Q: The target is the type I-A CRISPR-associated protein Csa5, from Thermoproteota.

Target sequence: MSFDSIVKMLRKFVLCEQYSFVDRLANATSKEVVEAALYEALRASRVSGEICEGVTPYIANEDEIKELLEVLDKDLNEGLDLAKKIAIKALSIPVRREGSKE

Starting binder: SEAERQARRDKRELHRLAKEFEADQREFRRVDKKTRKEIRRARREGDEEEEERVAEKGYKKLRRIHKKLMSLFLRMVEILERLYEYARAQQ

The predicted pose of the binder on its target:
Amino acid sequence: MSFDSIVKMLRKFVLCEQYSFVDRLANATSKEVVEAALYEALRASRVSGEICEGVTPYIANEDEIKELLEVLDKDLNEGLDLAKKIAIKALSIPVRREGSKE
Amino acid sequence: SEAERQARRDKRELHRLAKEFEADQREFRRVDKKTRKEIRRARREGDEEEEERVAEKGYKKLRRIHKKLMSLFLRMVEILERLYEYARAQQ
């Protein structure tokens, strides 16, 4: 493997891996960490679409985010459990292929 | 020189780590694909307990592999930084 190939591999890994956001969300212990992870995932999902072919991006649903933050305000432990379920569920969220039907 | 010998050692280690990194990426993708398949199957069967069980199992495996990938990534970046400094010194 060439030096250029190694650097390219590492660059793609940093730009395209989404598991750090999922892991941070799944292990969060505060509302602030959950908020930060969700907004980072939202921004990353937009950037990764063109660079990260063959990688299934996390696609945050804004309504789910708002509901999660409300649950966190009312009951921190229930909100953290819900955040973990959402993070794990993101492993199965399909890429935006619904638009390709046209 | 000692700097040259160290640079050659660093290049060999970098290539060794790169092979390990690629192998761990393949394993990560394999576990990810398997976990998604198991989750989808549990959903089709309406089995919420099984869905949660396979998702948790998959998450634990993916977390372990991801820690390895991050460790390898950081070690490779450190080596690349040293090789960059060596190359600058040769100008």
């Amino acid at each position: 493997m060439s030096f250029d190939s190694i650097v390219k591999m590492l660059r793609k890994f940093v730009l395209c891996e989404q598991y750090s956001f999922v892991d941070r969300l799944a292990n969060a212990t505060s509302k602030e960490v959950v908020e930060a992870a969700l907004y980072e995932a939202l921004r990353a999902s937009r950037v990764s679409g063109e660079i990260c072919e063959g990688v299934t991006p996390y696609i945050a649903n804004e309504d789910e985010i708002k509901e999660l933050l409300e649950v966190l305000d009312k009951d921190l432990n229930e909100g953290l459990d819900l955040a973990k379920k959402i993070a794990i569920k993101a492993l199965s969220i399909p890429v935006r292929r619904e638009g390709s039907k046209e | 020189s000692e700097a040259e010998r160290q640079a050659r050692r660093d290049k060999r280690e970098l290539h060794r780590l790169a092979k390990e990194f690629e192998a761990d990426q393949r394993e990560f993708r394999r576990v990810d694909k398997k976990t998604r398949k198991e989750i989808r199957r549990a959903r089709r069967e309406g089995d919420e307990e099984e869905e949660e069980r396979v998702a948790e199992k998959g998450y634990k495996k993916l977390r372990r592999i991801h820690k390895k990938l991050m460790s390898l990534f950081l070690r490779m970046v450190e080596i690349l930084e040293r090789l960059y400094e060596y190359a600058r010194a040769q100008q």

A: All structures and outcomes here are computed, with no experimental confirmation.

Q: Judge the binder variant with phenylalanine 21 to leucine, glutamate 56 to tyrosine, arginine 63 to tyrosine and phenylalanine 73 to tryptophan: does predicted binding drop?

A: Yes, sharply, and no reliable pose emerges. In the parent, Phe21 and Phe73 share the target's hydrophobic Leu10 and Phe13, while Glu56 and Arg63 form salt bridges with its Lys84 and Asp23. Reshaped packing or lost charges could be responsible.

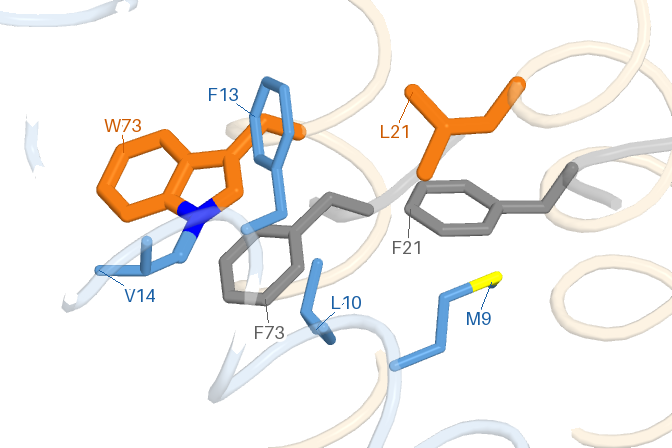
Phenylalanine 73 to tryptophan and phenylalanine 21 to leucine (old side chains gray, new orange) beside target Met9, Leu10, Phe13 and Val14 (blue). Each close-up shows one of several predicted models, with close polar atoms joined by dashes; some don't hold up in repeat predictions, and the text doesn't count them.

Q: I only want predicted improvements. Does glutamate 56 to aspartate with leucine 80 to asparagine qualify?

A: It doesn't; predicted binding falls and the pose is uncertain. Aspartate may be too short to reach the target's Lys84, and polar asparagine seems ill suited to its Phe3 and Val7, where Leu80 sits.

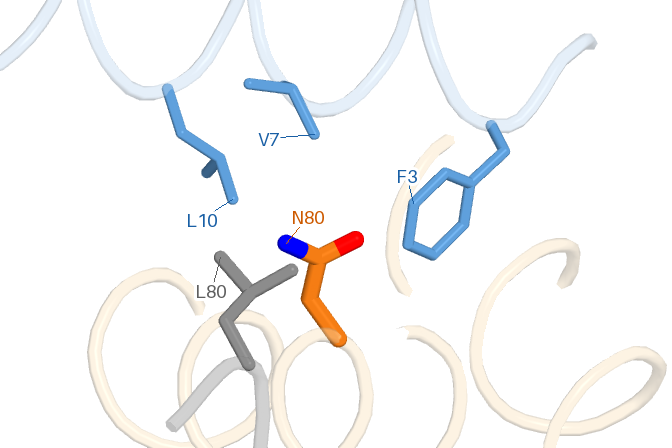
Leucine 80 to asparagine near target Phe3, Val7 and Leu10.

Q: Is binding predicted to be better with aspartate 32 to glutamate and tyrosine 59 to leucine?

A: Yes, better, so this becomes the parent. Leu59, on the second helix, gives up tyrosine's hydrogen bonds to the target's Asp23 and Asn27, keeps its Tyr19 and gains its Leu91. Glu32 makes no lasting contact, but the binder's Ile39 and Arg40 now reach the target's Ile88 to Ser92 stretch. The smaller leucine may let the helices settle closer.

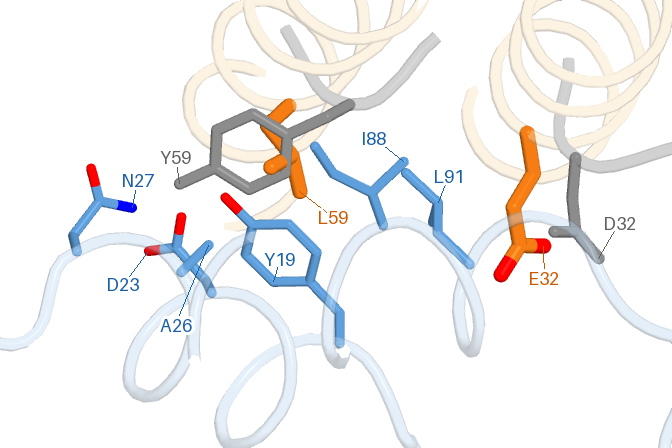
Tyrosine 59 to leucine and aspartate 32 to glutamate, with target Tyr19, Asp23, Asn27 and Leu91.

Q: Do histidine 15 to isoleucine and phenylalanine 28 to leucine help or hurt?

A: They hurt, by prediction. Both first-helix rings rest on the target in the parent, His15 on Met1 and Phe28 on Tyr19. Their replacements only graze Met1 and Glu17, respectively, suggesting lost packing.

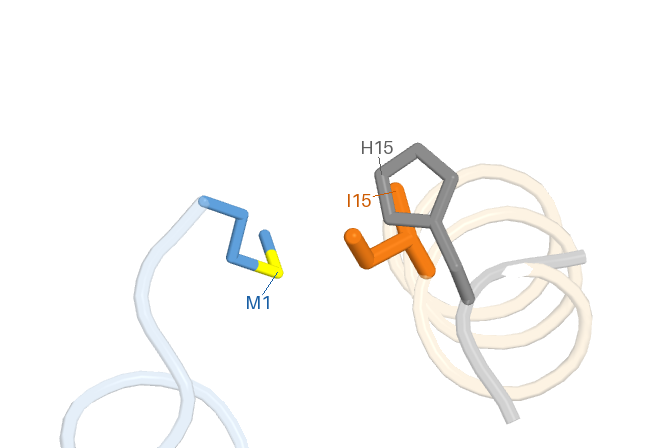
Histidine 15 to isoleucine beside target Met1.

Q: True or false: with glutamate 52 to valine and alanine 55 to lysine, predicted binding falls below the parent's.

A: True, far below, with no dependable pose. Both original residues lie against the target's Ile88. A long, charged lysine may not fit where alanine does, though valine could share the blame.

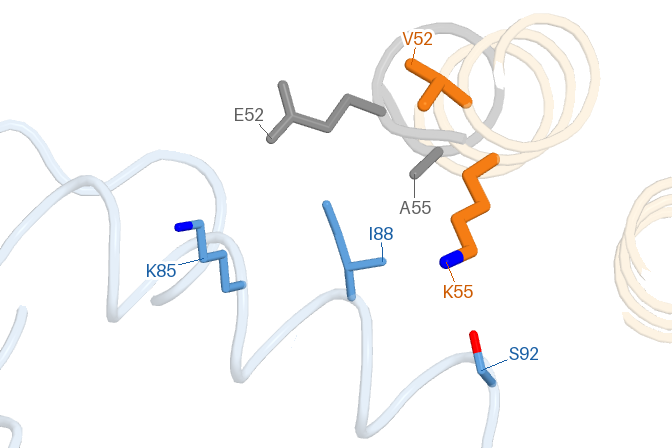
Alanine 55 to lysine and glutamate 52 to valine near target Lys85, Ile88 and Ser92.

Q: Are arginine 43 to methionine, serine 71 to aspartate and phenylalanine 73 to leucine predicted to strengthen or weaken binding?

A: To strengthen it, and all are carried forward. Met43 packs against the target's Ser92 instead of hydrogen bonding to it, and Leu73 covers its Leu10, Phe13 and Val14 as phenylalanine did. Position 71 stays off the interface. The binder's Glu56 loses its salt bridge, so that pairing seems dispensable. No single cause stands out.

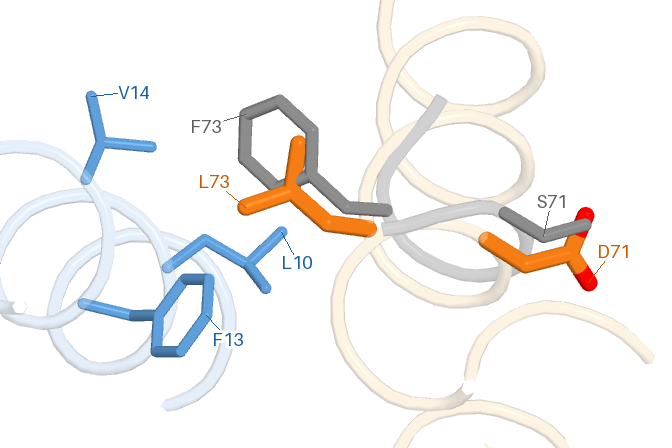
Phenylalanine 73 to leucine and serine 71 to aspartate, with target Leu10, Phe13 and Val14.

Q: Judge phenylalanine 28 to methionine, methionine 76 to glutamate and leucine 80 to asparagine: does predicted binding drop?

A: Yes, steeply, and the binder cannot be placed reliably. The parent's residues meet the target's Tyr19, Leu10 and Val7, respectively. Removing a ring and putting charged or polar groups against hydrophobic side chains could both be costly.

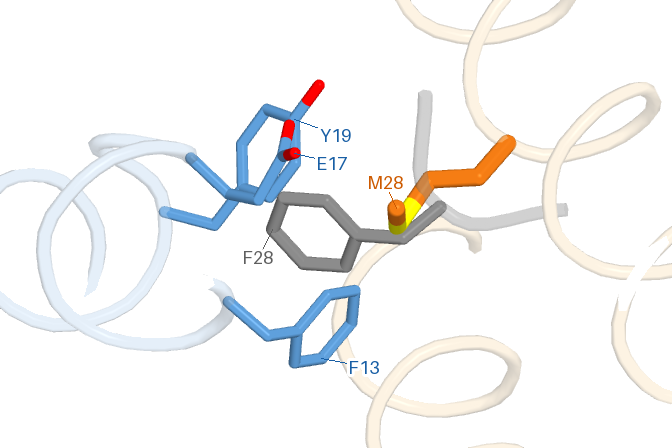
Phenylalanine 28 to methionine near target Phe13, Glu17 and Tyr19.

Q: Do glutamate 51 to alanine, arginine 63 to valine, leucine 69 to isoleucine and methionine 76 to phenylalanine qualify as an improvement?

A: They do; predicted binding rises, giving a new parent. Where Met76 meets only the target's Leu10, Phe76 also spans its Phe3, Ile6 and Val7. Val63 trades the salt bridge with target Asp23 for packing, Ile69 stays on target Phe13, and Ala51 brushes target Ile88. Broader hydrophobic coverage is a plausible cause, though no substitution is isolated.

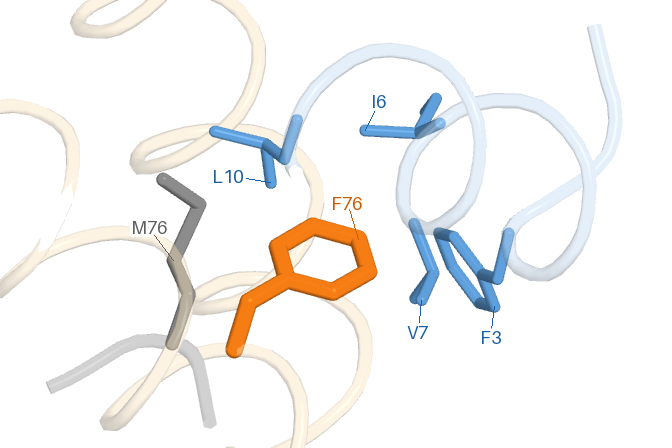
Methionine 76 to phenylalanine against target Phe3, Ile6, Val7 and Leu10.

Q: Is predicted binding better with histidine 15 to phenylalanine and glutamate 81 to aspartate?

A: No, about the same, so the parent stays. Either ring at position 15 lies on the target's Phe3, and position 81 is away from the interface.

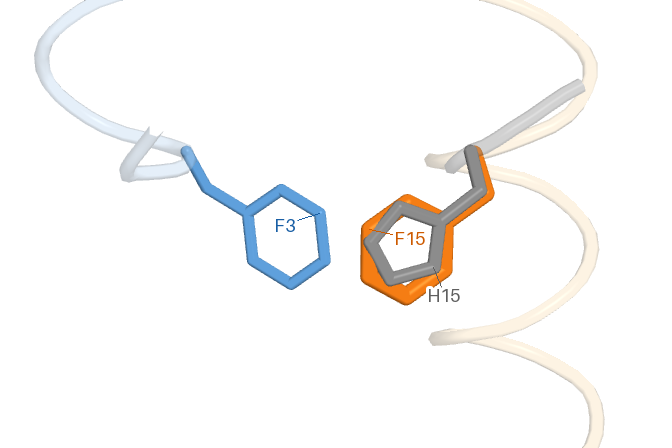
Histidine 15 to phenylalanine beside target Phe3.

Q: Do lysine 11 to leucine, phenylalanine 28 to leucine, arginine 40 to aspartate and alanine 55 to valine help or hurt?

A: They hurt the prediction badly, leaving the pose unresolved. The parent's Phe28 now covers the target's Phe13, Glu17 and Tyr19, and Arg40 hydrogen bonds to its Ser92 backbone. Leucine offers less surface, and aspartate cannot donate that bond. The parent's Lys11 and Ala55 make only glancing contact.

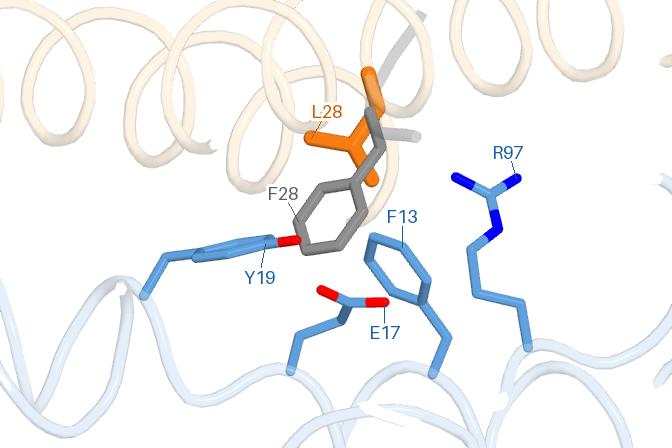
Phenylalanine 28 to leucine near target Phe13, Glu17, Tyr19 and Arg97.

Q: True or false: phenylalanine 28 to tryptophan with glutamate 52 to aspartate lowers predicted binding.

A: True, greatly, and no convincing pose remains. Tryptophan may be too bulky for the space beside the target's Phe13 and Tyr19. Aspartate may lose Glu52's packing on its Lys84 and Ile88 while keeping a negative charge near its Asp81.

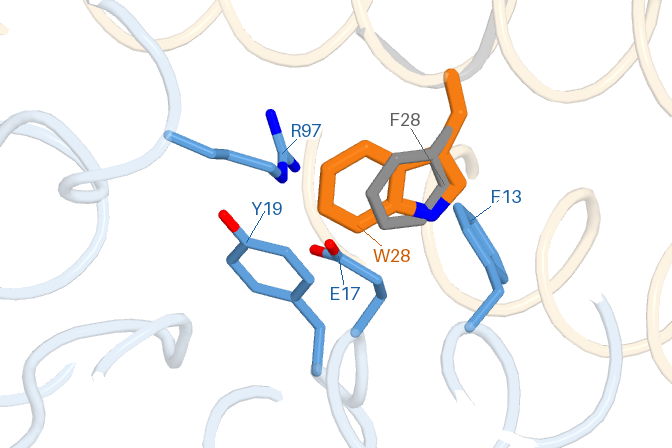
Phenylalanine 28 to tryptophan, laid onto the parent's pose, near target Phe13, Glu17 and Tyr19.

Q: Are glutamate 32 to phenylalanine, isoleucine 69 to arginine and leucine 73 to proline predicted to strengthen or weaken binding?

A: To weaken it greatly, with no trustworthy pose. In this parent, Glu32 hydrogen bonds to the target's Tyr19 and pairs with its Arg97, which phenylalanine cannot do. Arginine brings charge toward target Phe13, and proline probably disrupts the helix over target Leu10 and Val14.

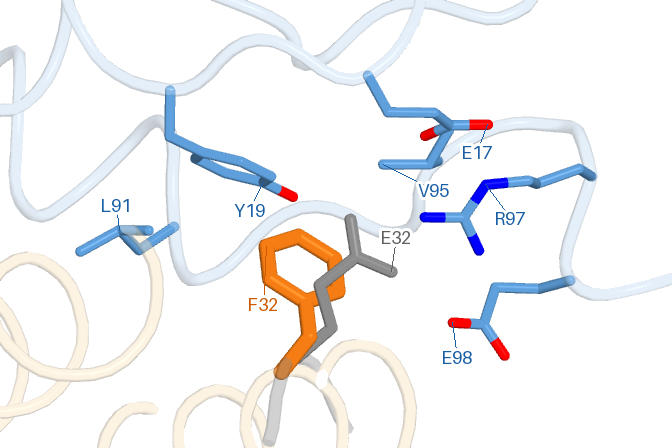
Glutamate 32 to phenylalanine, laid onto the parent's pose, near target Glu17, Tyr19 and Arg97.

Q: Judge histidine 15 to phenylalanine, isoleucine 69 to leucine, leucine 73 to phenylalanine and phenylalanine 76 to leucine: does predicted binding drop?

A: Yes, sharply. Phe15, Leu69 and Phe73 still pack against the target, but Leu76 keeps only its Leu10. The pose shifts, and the binder's Gln25 and Phe28 leave target Phe13. Where the ring sits seems to matter, with 76 suiting it better than 73.

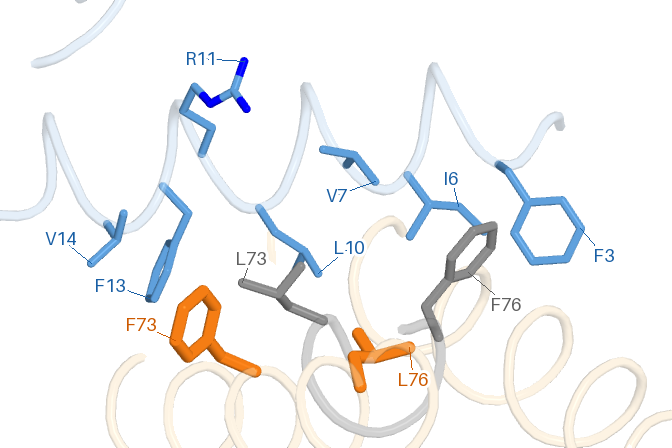
Leucine 73 to phenylalanine and phenylalanine 76 to leucine, with target Phe3, Ile6, Val7, Leu10 and Val14.

Q: Do leucine 14 to isoleucine, isoleucine 39 to methionine and leucine 72 to valine qualify as an improvement?

A: They don't; predicted binding plunges and the pose is uncertain. In the parent, Leu14 meets the target's Phe3, Ile39 sits against its Ile88, Leu91 and Ser92, and Leu72 skims its Leu10. All stay hydrophobic, so shape or helix stability may be at fault.

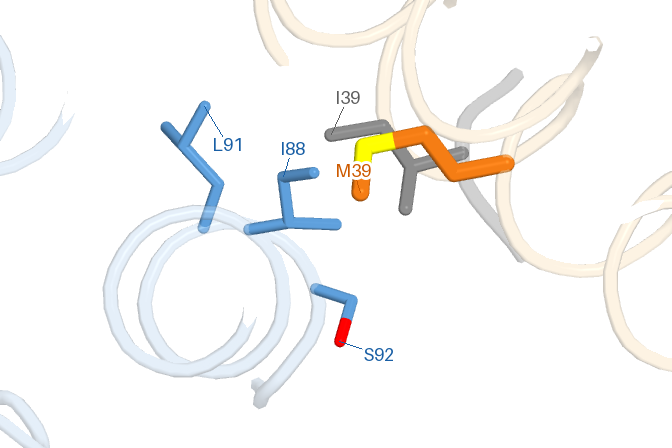
Isoleucine 39 to methionine near target Ile88, Leu91 and Ser92.

Q: Is predicted binding better with histidine 15 to phenylalanine and glutamate 22 to glutamine?

A: No, essentially unchanged. Phe15 again takes histidine's place on the target's Phe3, and neither residue at 22 holds a contact.

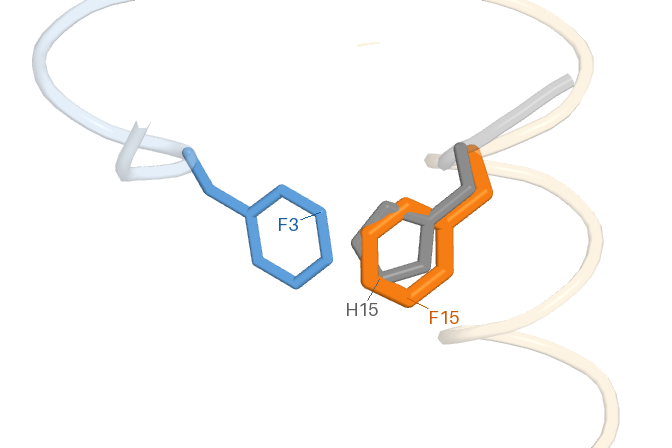
Histidine 15 to phenylalanine next to target Phe3.

Q: Do lysine 11 to arginine, threonine 35 to asparagine, arginine 36 to alanine and leucine 62 to tyrosine help or hurt?

A: They are predicted to hurt considerably. Ala36 keeps the target's Ser92 but loses its Ile93 and Pro94, and Asn35 loosens contact with its Leu91. Positions 11 and 62 keep their partners, though the binder's Val63 loses target Tyr19 and Asp23. Thinner packing may explain the drop.

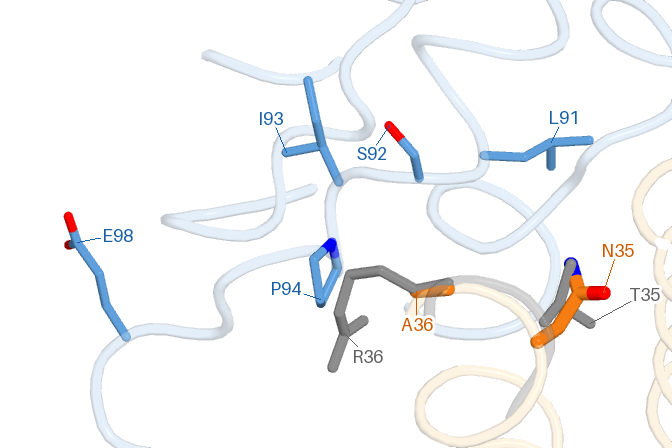
Arginine 36 to alanine and threonine 35 to asparagine, with target Leu91, Ser92, Ile93 and Pro94.

Q: True or false: glutamate 32 to glycine, threonine 35 to histidine, alanine 51 to phenylalanine and glutamate 52 to asparagine lower predicted binding.

A: True, by a wide margin, with no reliable pose. Glycine cannot keep Glu32's links to the target's Tyr19 and Arg97. Rings at 35 and 51 may crowd its Leu91 and Ile88, and Asn52 may not reach its Lys84.

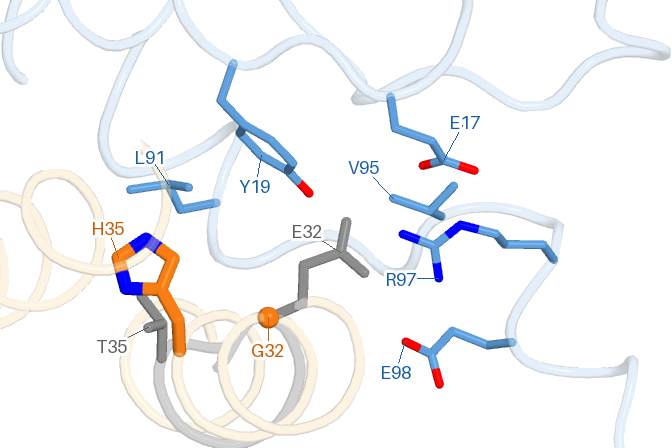
Glutamate 32 to glycine and threonine 35 to histidine, laid onto the parent's pose, near target Tyr19, Leu91 and Arg97.

Q: Which design is best overall?

A: The parent established by the variant that introduces Phe76. It also carries Glu32, Met43, Ala51, Leu59, Val63, Ile69, Asp71 and Leu73, and is predicted to bind far better than the start, with a confident interface.

Final sequence: SEAERQARRDKRELHRLAKEFEADQREFRRVEKKTRKEIRRAMREGDEEEAERVAEKGLKKLVRIHKKIMDLLLRFVEILERLYEYARAQQ

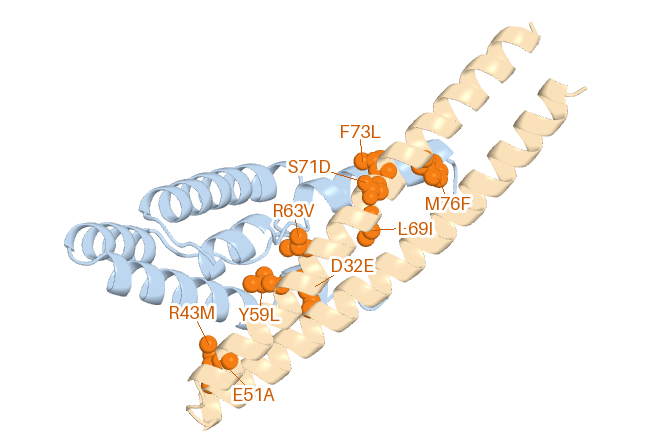
The final complex, with the target pale blue, the binder pale orange and side chains that differ from the start as orange spheres.

Q: What does this target want from a binder?

A: The predictions favor well-fitted hydrophobic packing, though most evidence comes from grouped substitutions. Along the target's Phe3 to Val14 helix, they favor phenylalanine at binder positions 21 and 76, leucine at 14, 73 and 80, and isoleucine at 69. Position 15 accepts histidine or phenylalanine.

Around the target's Tyr19, they favor binder Phe28, aliphatic Leu59, Leu62 and Val63, and Glu32, which also pairs with target Arg97. Against the target's Ile88 to Pro94 stretch, they favor binder Thr35, Ile39 and Met43, with long arginines at 36 and 40.

The starting salt bridges to target Asp23 and Lys84 appear expendable. The predictions argue against replacing binder Phe28, putting polar residues at 76 or 80, adding bulk at 51 or 55, shortening 36, 40 or 52, and placing proline within a contact helix.